User: How does a nanobody grip a mostly helical surface where greasy and aromatic side chains lie among charged ones? The target is the protein component of ribonuclease P from Campylobacterota.

Target sequence: MSGIKGDQIDEVYRKGRKFRSPYFTLFYLPHREGLHVSPVVSKKIAKKAVVRNLIKRRLRHLGRLYFSDGKIVVVAKRDLSGVEFQKLEEEFKKIVTKID

Starting nanobody: QVQLQESGGGLVQAGGSLRLSCVASGRTSGLKVMVWFRQAPGKERKFVAAIFDGVTYYAESVKGRFTISRDNAKNTVHLQMNSLKPEDTAVYYCHSFDARVKKDYWGKGTQVTVSS

In silico complex, binder last:
Amino acid sequence: MSGIKGDQIDEVYRKGRKFRSPYFTLFYLPHREGLHVSPVVSKKIAKKAVVRNLIKRRLRHLGRLYFSDGKIVVVAKRDLSGVEFQKLEEEFKKIVTKID
Amino acid sequence: QVQLQESGGGLVQAGGSLRLSCVASGRTSGLKVMVWFRQAPGKERKFVAAIFDGVTYYAESVKGRFTISRDNAKNTVHLQMNSLKPEDTAVYYCHSFDARVKKDYWGKGTQVTVSS
């Protein structure tokens, strides 16, 4: 249920399988010992910290909902605070069904 | 292997209330999220509300009028629908996704009809 440290995030970027959606890019690295979800939301995406934290919380929850294990980095492409939960959910579900 | 069963639908006048229930049975240990969807005639199935780890999510069209909750048993989820409008008329479906086996489970649906 924890995130990953910065050097571990770089490992996921380099070695992980990449999935694109209209809302985010998701990097997945197999890791059978547990689930680690690291949402990334820059100030360019949302200026206010409260908004960035809201987006991060939603992305973290979606990761925990759809993945049972692995190291996952989720990079927001835009301000997701106004995006309906269902649209993000559908994209996460599409991705997890592609992973054996 | 998992069965979802909705109940509590019916006919109600605008402004009224209904309480839907969804009971999950079978191998439910992997069902972390419970979701309500609805489908009006000739329309796509649309998200209504979800509950996961005590956190709730609502479609904008139902915020402030609908409340999703779990009872003390993890296998039952409720949707309290207040201030109902004719636009809420639909078949309401209970849904969950099991991430361990990557399977969707859907109930058969319960009809809600709101008359003016």
């Amino acid at each position: 249920m924890s995130g990953i440290k910065g050097d571990q995030i770089d490992e996921v970027y380099r070695k992980g399988r990449k999935f694109r959606s209209p809302y985010f890019t998701l990097f997945y690295l197999p890791h059978r010992e547990g689930l680690h979800v690291s949402p990334v939301v820059s100030k360019k995406i949302a200026k206010k910290a409260v908004v960035r934290n809201l987006i991060k919380r939603r992305l973290r929850h979606l990761g925990r909902l759809y993945f049972s294990d692995g190291k996952i980095v989720v990079v927001a492409k835009r301000d997701l605070s106004g995006v309906e939960f269902q649209k993000l959910e559908e994209e996460f579900k599409k991705i997890v069904t592609k992973i054996d | 292997q998992v069965q979802l069963q909705e109940s509590g639908g019916g006919l109600v006048q605008a402004g009224g209330s209904l309480r839907l229930s969804c009971v999950a049975s079978g191998r439910t240990s992997g069902l972390k999220v419970m979701v309500w969807f609805r489908q009006a005639p000739g329309k796509e199935r649309k998200f209504v509300a979800a509950i996961f780890d005590g956190v709730t999510y609502y479609a904008e069209s139902v915020k402030g009028r609908f409340t999703i909750s779990r009872d003390n048993a993890k296998n039952t989820v409720h949707l309290q629908m207040n201030s109902l409008k004719p636009e809420d008329t639909a078949v309401y479906y209970c849904h969950s996704f099991d991430a361990r086996v990557k399977k969707d489970y859907w109930g058969k649906g319960t009809q809600v009809t709101v008359s003016s």

Advisor: It has to cover the nonpolar groups while leaving the charges with partners or water. All the structures and binding effects here are computed, and only experiments could confirm them. Numbering is sequential along each chain, with no antibody scheme.

The binder starts with V33 against target L65, F52 against target H61 and R64, and F47 and Y57 against target F85. Its D53 and D104 form salt bridges with target R64 and K93. This design is the first running best.

User: What does V33I/K102W do?

Advisor: Predicted binding is reduced. Binder V33 in CDR1 rests against target L65, while K102 in CDR3 hydrogen-bonds to the backbone of target V96 and I99. Both edits add bulk, and tryptophan lacks lysine's flexible reach, but the mutant has no reliable pose to show which matters.

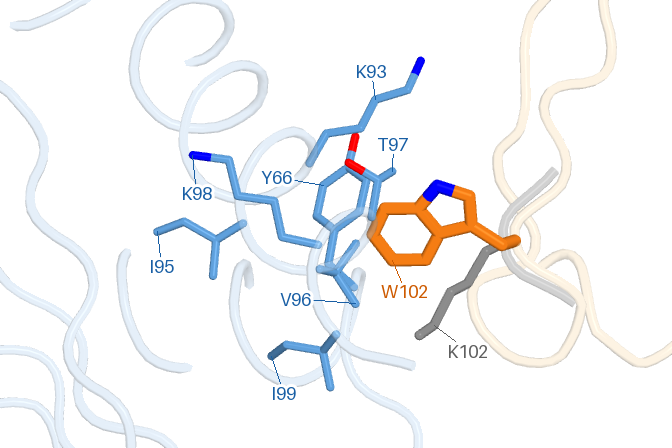
K102W overlaid on the earlier pose near target V96 and I99, with the old side chain gray, the new one orange and target residues blue. In every panel, a dashed line is a polar contact in that particular model; the discussion ignores those that don't recur across predictions.

User: And Y57T/R100L?

Advisor: This also reduces predicted binding. Binder Y57 in CDR2 hydrogen-bonds to target H61 and leans on F85, whereas binder R100 only grazes target S68. Threonine may be too short to replace the ring, though the new contacts cannot be resolved.

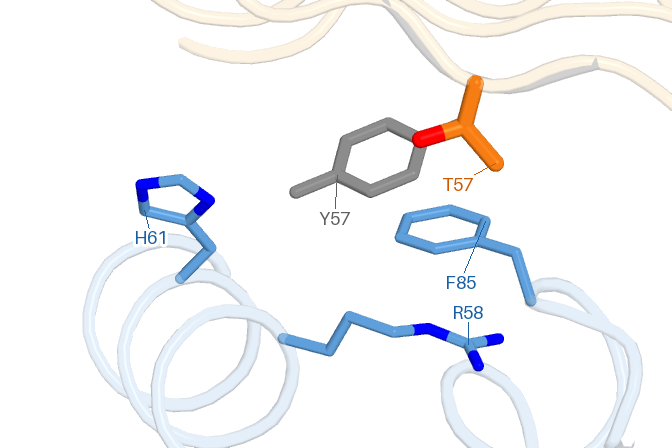
Y57T overlaid on the earlier pose beside target R58, H61 and F85.

User: What about D53Q/Y57Q?

Advisor: Predicted binding is reduced, and the mutant's placement is uncertain. Glutamine lacks both the charge that pairs binder D53 with target R64 and the aromatic face that Y57 offers target F85. Either loss could matter.

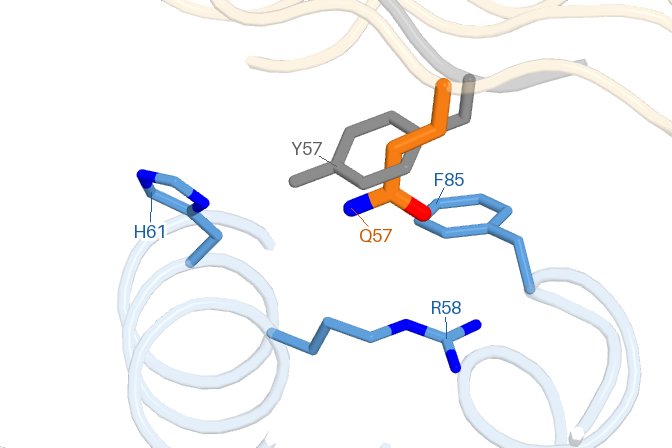
Y57Q with target R58, H61 and F85.

User: How does F52W/K102W fare?

Advisor: Its predicted binding is reduced. Binder F52 in CDR2 lies against target H61 and R64, where a larger ring may not fit, and K102W again replaces a donor to the target backbone. No dependable pose emerges to separate these possibilities.

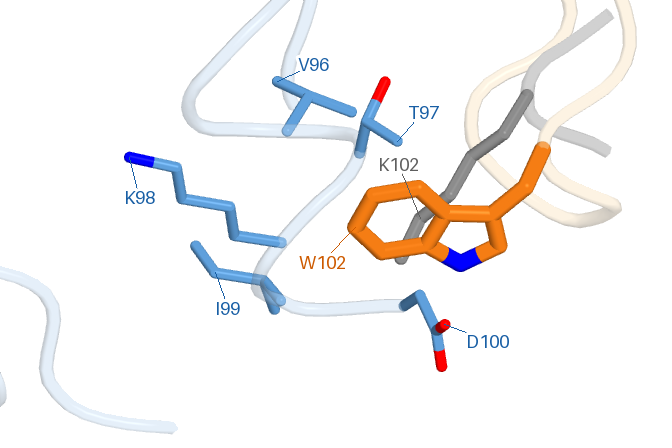
K102W beside target residues V96 through D100.

User: Suppose the edits are F52I/Y57R?

Advisor: They reduce predicted binding, leaving no trustworthy pose. Both binder rings that meet target H61 are gone, and arginine brings positive charge near target R58, which may be unwelcome.

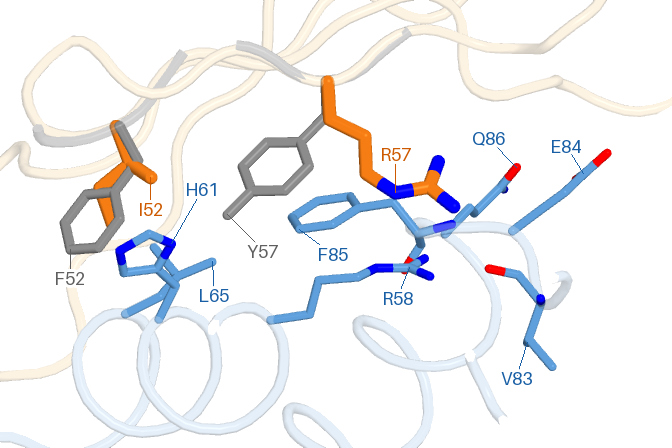
F52I/Y57R overlaid on the earlier pose near target R58, H61, L65 and F85.

User: What comes of A50F/F52W?

Advisor: Predicted binding is reduced, so the starting design remains the running best. Binder A50 in CDR2 just brushes target F85. Enlarging both it and F52 could crowd the interface, although the model cannot place this mutant with confidence.

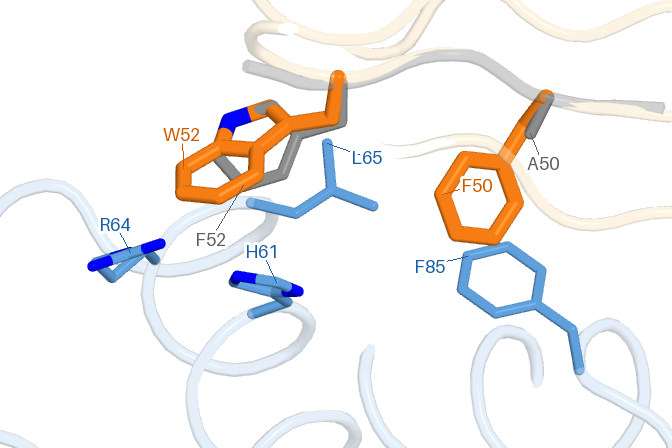
A50F/F52W overlaid on the earlier pose near target H61, R64, L65 and F85.

User: And F52N/R100K?

Advisor: Predicted binding is greatly improved, and this becomes the running best. Where binder F52 leaned on target H61 and R64, N52 nestles against L65 and hydrogen-bonds to its backbone. Binder K100 makes no lasting contact.

The nanobody shifts: its V33 gains target Y66, A50 meets target L65, and framework K46 forms a salt bridge with target E84. It gives up the bridge from D53 to target R64, along with contacts from F47 to target Q86 and V55 to target H61. A small amide plausibly lets CDR2 settle against the target backbone, though the two edits are not separated.

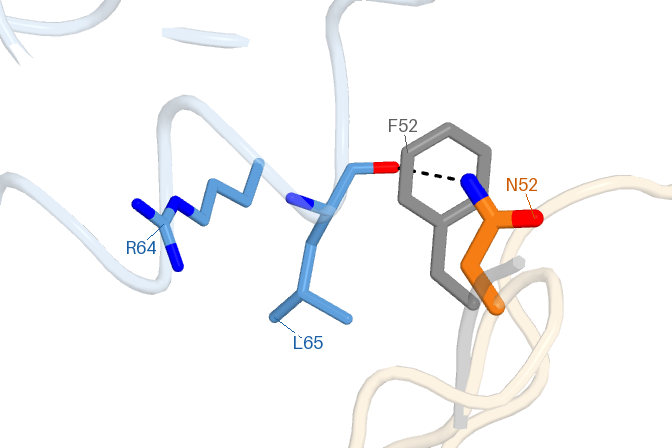
F52N with target R64 and L65, the old binder overlaid on the new pose.

User: What does T56I/K102R do to that design?

Advisor: It improves predicted binding, and both edits join the running best. Binder position 56 skims target H61 before and after, and R102 lies against target T97 as lysine does in this pose. The gains are elsewhere: binder K46 nestles against target E84, V55 against L65 and Y57 against R58. The edits may adjust how the loops sit, but their own contacts do not explain the result.

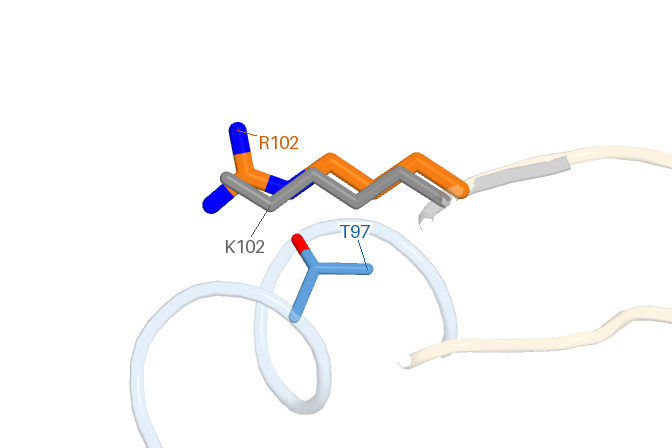
K102R beside target T97.

User: How about V35I/Y57F?

Advisor: Predicted binding is sharply reduced. Binder V35 grazes target E89, and isoleucine also brushes Y66 and F85. Binder F57 keeps target H61 and F85 but loses R58, while V55 leaves target L65. A new hydrogen bond from binder H95 to target E89 does not compensate. The missing hydroxyl or the added bulk at 35 could be responsible.

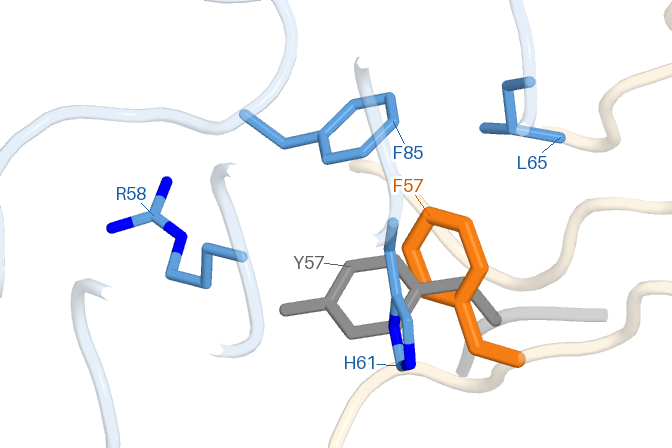
Y57F with target R58, H61, L65 and F85.

User: What happens with I56N/A99S?

Advisor: The pair reduces predicted binding. Binder N56 still skims target H61, and S99 trades alanine's light contact with target V96 and T97 for a hydrogen bond to target D100. However, binder F97 loses target T97, K46 fits less closely against target E84, and K63 approaches the like charge of target R57. These changes may outweigh the new bond.

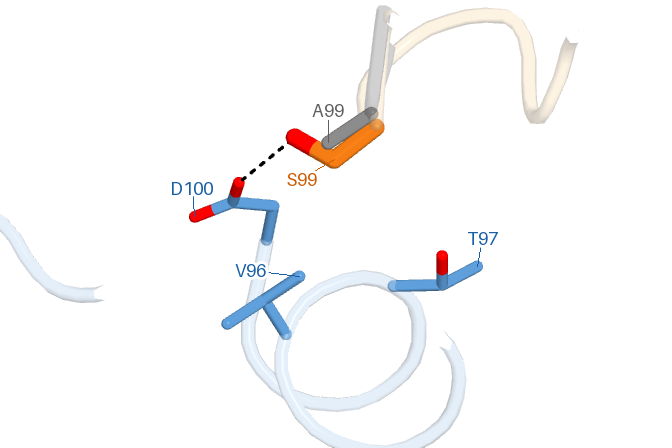
A99S with target V96, T97 and D100.

User: And Y57L/F97N?

Advisor: Predicted binding is greatly reduced, with no credible pose. Binder Y57 spans target R58, H61 and F85, while F97 in CDR3 lies along target K93 and T97. Removing both rings probably strips broad contact from separate parts of the site.

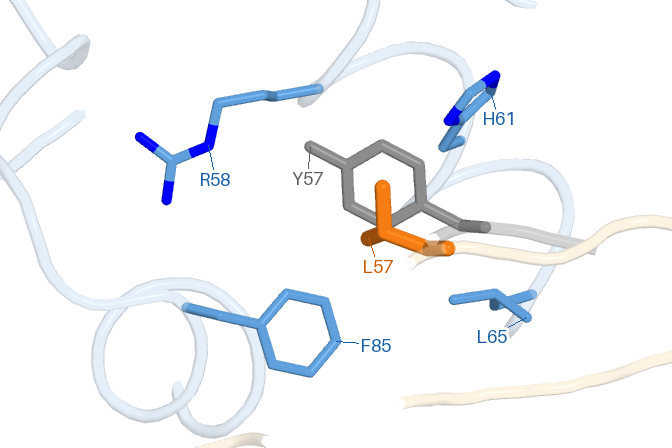
Y57L with target R58, H61, L65 and F85.

User: What is the effect of A50V/D104N?

Advisor: A large reduction in predicted binding. Binder V50 keeps alanine's contact with target L65 and adds F85. In CDR3, N104 removes a like-charge approach to target E90, but turns the salt bridge with K93 into a hydrogen bond. The charge pair may be worth that repulsion, or valine may be too bulky.

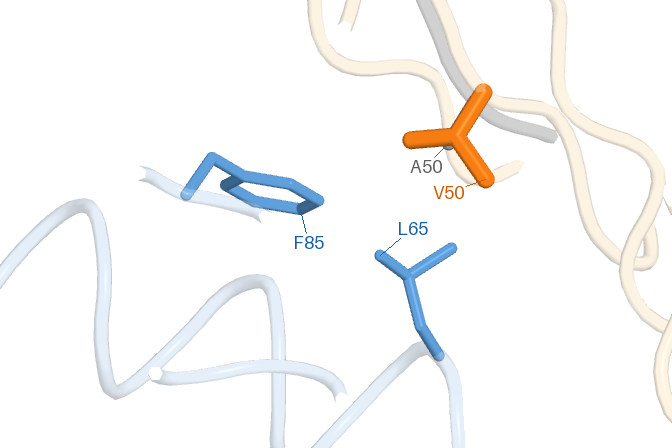
A50V with target L65 and F85.

User: How does V33A/N52I turn out?

Advisor: Predicted binding is heavily reduced. Binder A33 only grazes target L65, where valine covers L65 and Y66. Binder I52 cannot make asparagine's side-chain hydrogen bond and meets target F85 instead. The pose moves, returning binder F47 to target Q86 but separating F37 from Q86 and K46 from E84. This suggests that one or both original residues hold the nanobody in register.

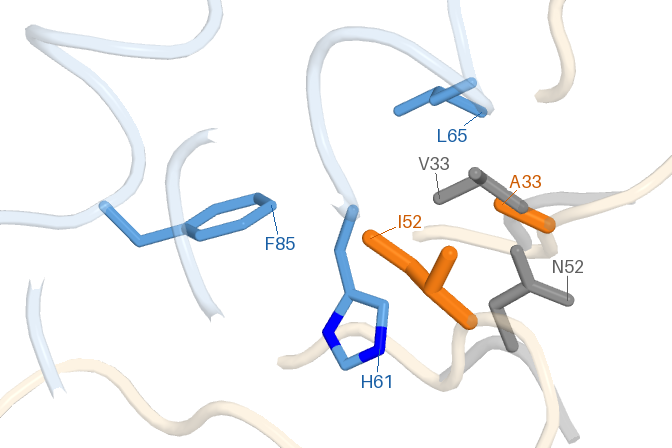
V33A/N52I with target H61, L65 and F85, the old binder overlaid on the new pose.

User: What about V35A/A50S?

Advisor: Predicted binding is strongly reduced, and the pose becomes uncertain. Binder V35 has little contact with target E89, but may support the nanobody's own fold. Serine at 50 puts a hydroxyl where alanine meets target L65, potentially a poor match for that nonpolar surface.

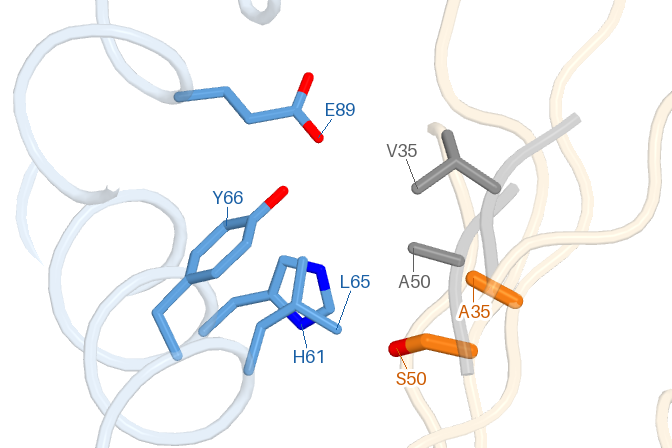
V35A/A50S with target H61, L65, Y66 and E89.

User: And Y57E/H95Q?

Advisor: These edits markedly reduce predicted binding. Binder E57 touches and hydrogen-bonds to target H61 but abandons R58 and F85. In CDR3, Q95 merely brushes target E89 and K93, losing histidine's hydrogen bond to K93. Binder K46 also loosens against target E84. The new polar contact apparently cannot cover these losses.

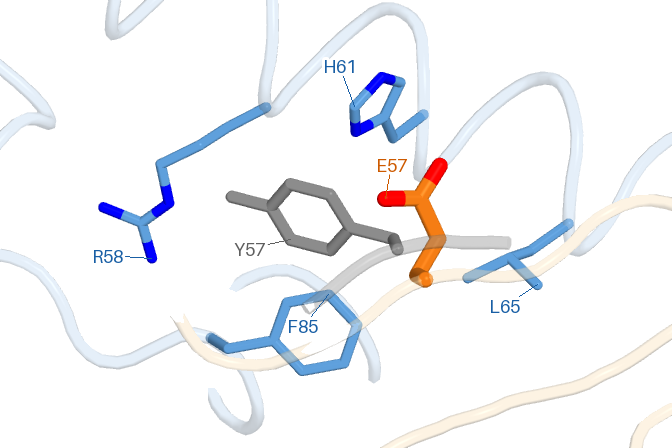
Y57E with target R58, H61, L65 and F85.

User: What do the conservative edits V33L/I51V do?

Advisor: Predicted binding is reduced by a wide margin. Binder V33 fits against target L65 and Y66, while I51 in CDR2 only skims L65. Leucine's different branching may spoil the fit, or valine may support CDR2 less well. Without a reliable pose, the cause stays open.

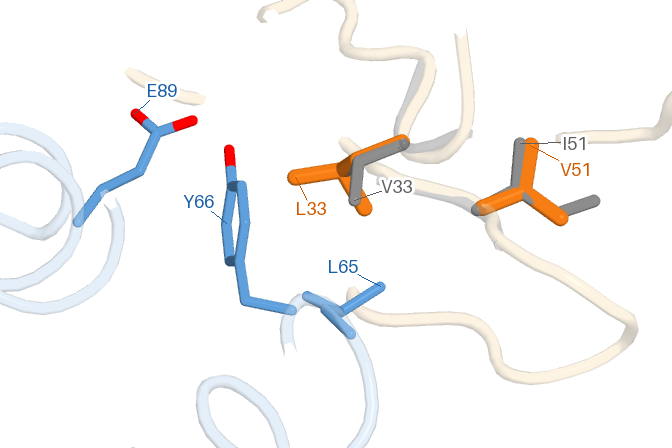
V33L/I51V overlaid on the earlier pose near target L65, Y66 and E89.

User: How does V35T/A99N compare?

Advisor: Its predicted binding is greatly reduced. The edited binder positions keep their faint contacts, 35 with target E89 and 99 with target V96 and T97, so these explain little. Elsewhere, binder H95 loses its hydrogen bond to target K93, K46 loosens against target E84, and K63 nears target R57. The added polarity may act indirectly.

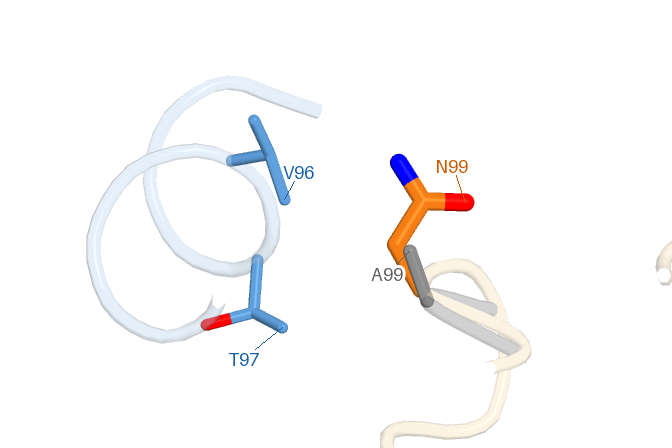
A99N with target V96 and T97.

User: What if N52F/R102K restores those two starting residues?

Advisor: Predicted binding is steeply reduced. Binder F52 lies against target H61 and L65 without the backbone hydrogen bond, and K102 moves from target T97 to V96 and the I99 backbone. The pose shifts toward its starting contacts: binder F47 regains target Q86 and V55 regains H61, while V33 loses Y66 and K46 loses E84. Because K100 is still present, this points to N52 in the earlier rearrangement, though position 102 changes too.

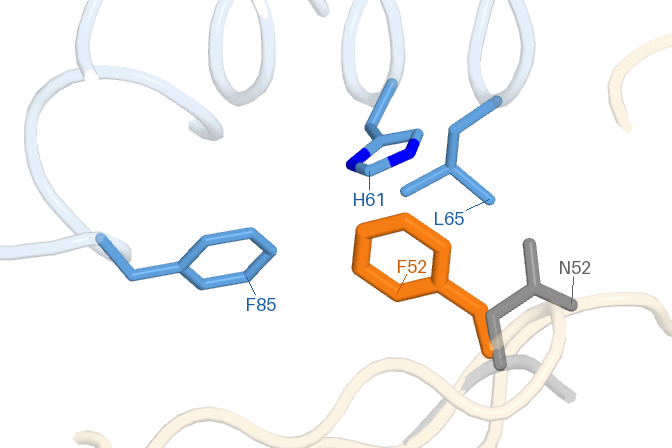
N52F with target H61, L65 and F85, the old binder overlaid on the new pose.

User: And G54R/V55I?

Advisor: Predicted binding is improved, making this the running best. Binder G54 in CDR2 has no steady contact, whereas R54 hydrogen-bonds to the backbone of target R64 and F67. Binder I55 keeps valine's contacts with target R64 and L65 and adds H61. Binder N52 gains a hydrogen bond to the target R64 backbone and F97 gains target Y66, although Y57 loses target R58. Arginine's donors suit backbone carbonyls and isoleucine offers more nonpolar surface, so either edit may contribute.

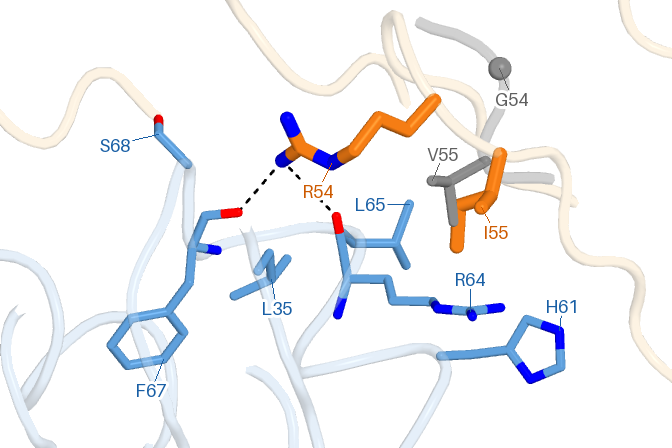
G54R/V55I with target L35, H61, R64, L65, F67 and S68.

User: Which design is best overall, and what does this target want?

Advisor: The best carries F52N/G54R/V55I/T56I/R100K/K102R, with a confidently modelled interface and predicted binding greatly improved over the start.

Final nanobody: QVQLQESGGGLVQAGGSLRLSCVASGRTSGLKVMVWFRQAPGKERKFVAAINDRIIYYAESVKGRFTISRDNAKNTVHLQMNSLKPEDTAVYYCHSFDAKVRKDYWGKGTQVTVSS

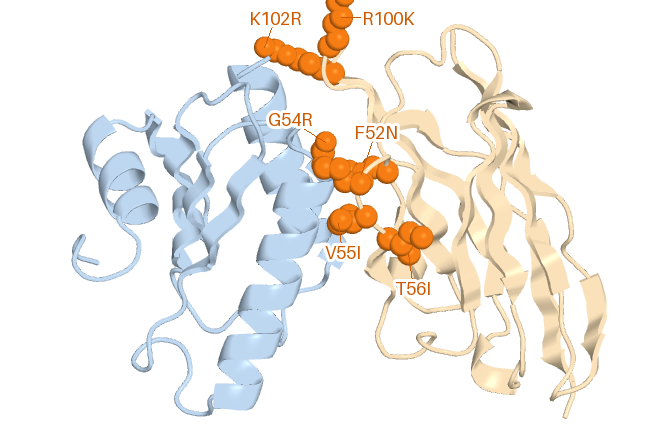
The whole final complex, with the target pale blue, the binder pale orange and side chains that differ from the start as orange spheres.

Every mutant pairs two edits, so preferences at single positions remain inferences. The predictions favor compact nonpolar side chains around target L65, from binder V33, A50 and I55, with N52 and R54 donating hydrogen bonds to the neighboring target backbone.

They also favor aromatic surfaces on either side: binder Y57 against target H61 and F85, F47 against F85, and F97 against target Y66, K93 and T97. Around these, binder K46 pairs with target E84, H95 and D104 engage target K93, and R102 lies against target T97.

The predictions argue against resizing binder V33 or A50, placing a bulky hydrophobe at 52, replacing Y57, removing the charge at 104, or adding polarity at 35 and 99. Above all, they favor keeping the fit around target L65 and its backbone over gaining an isolated contact elsewhere.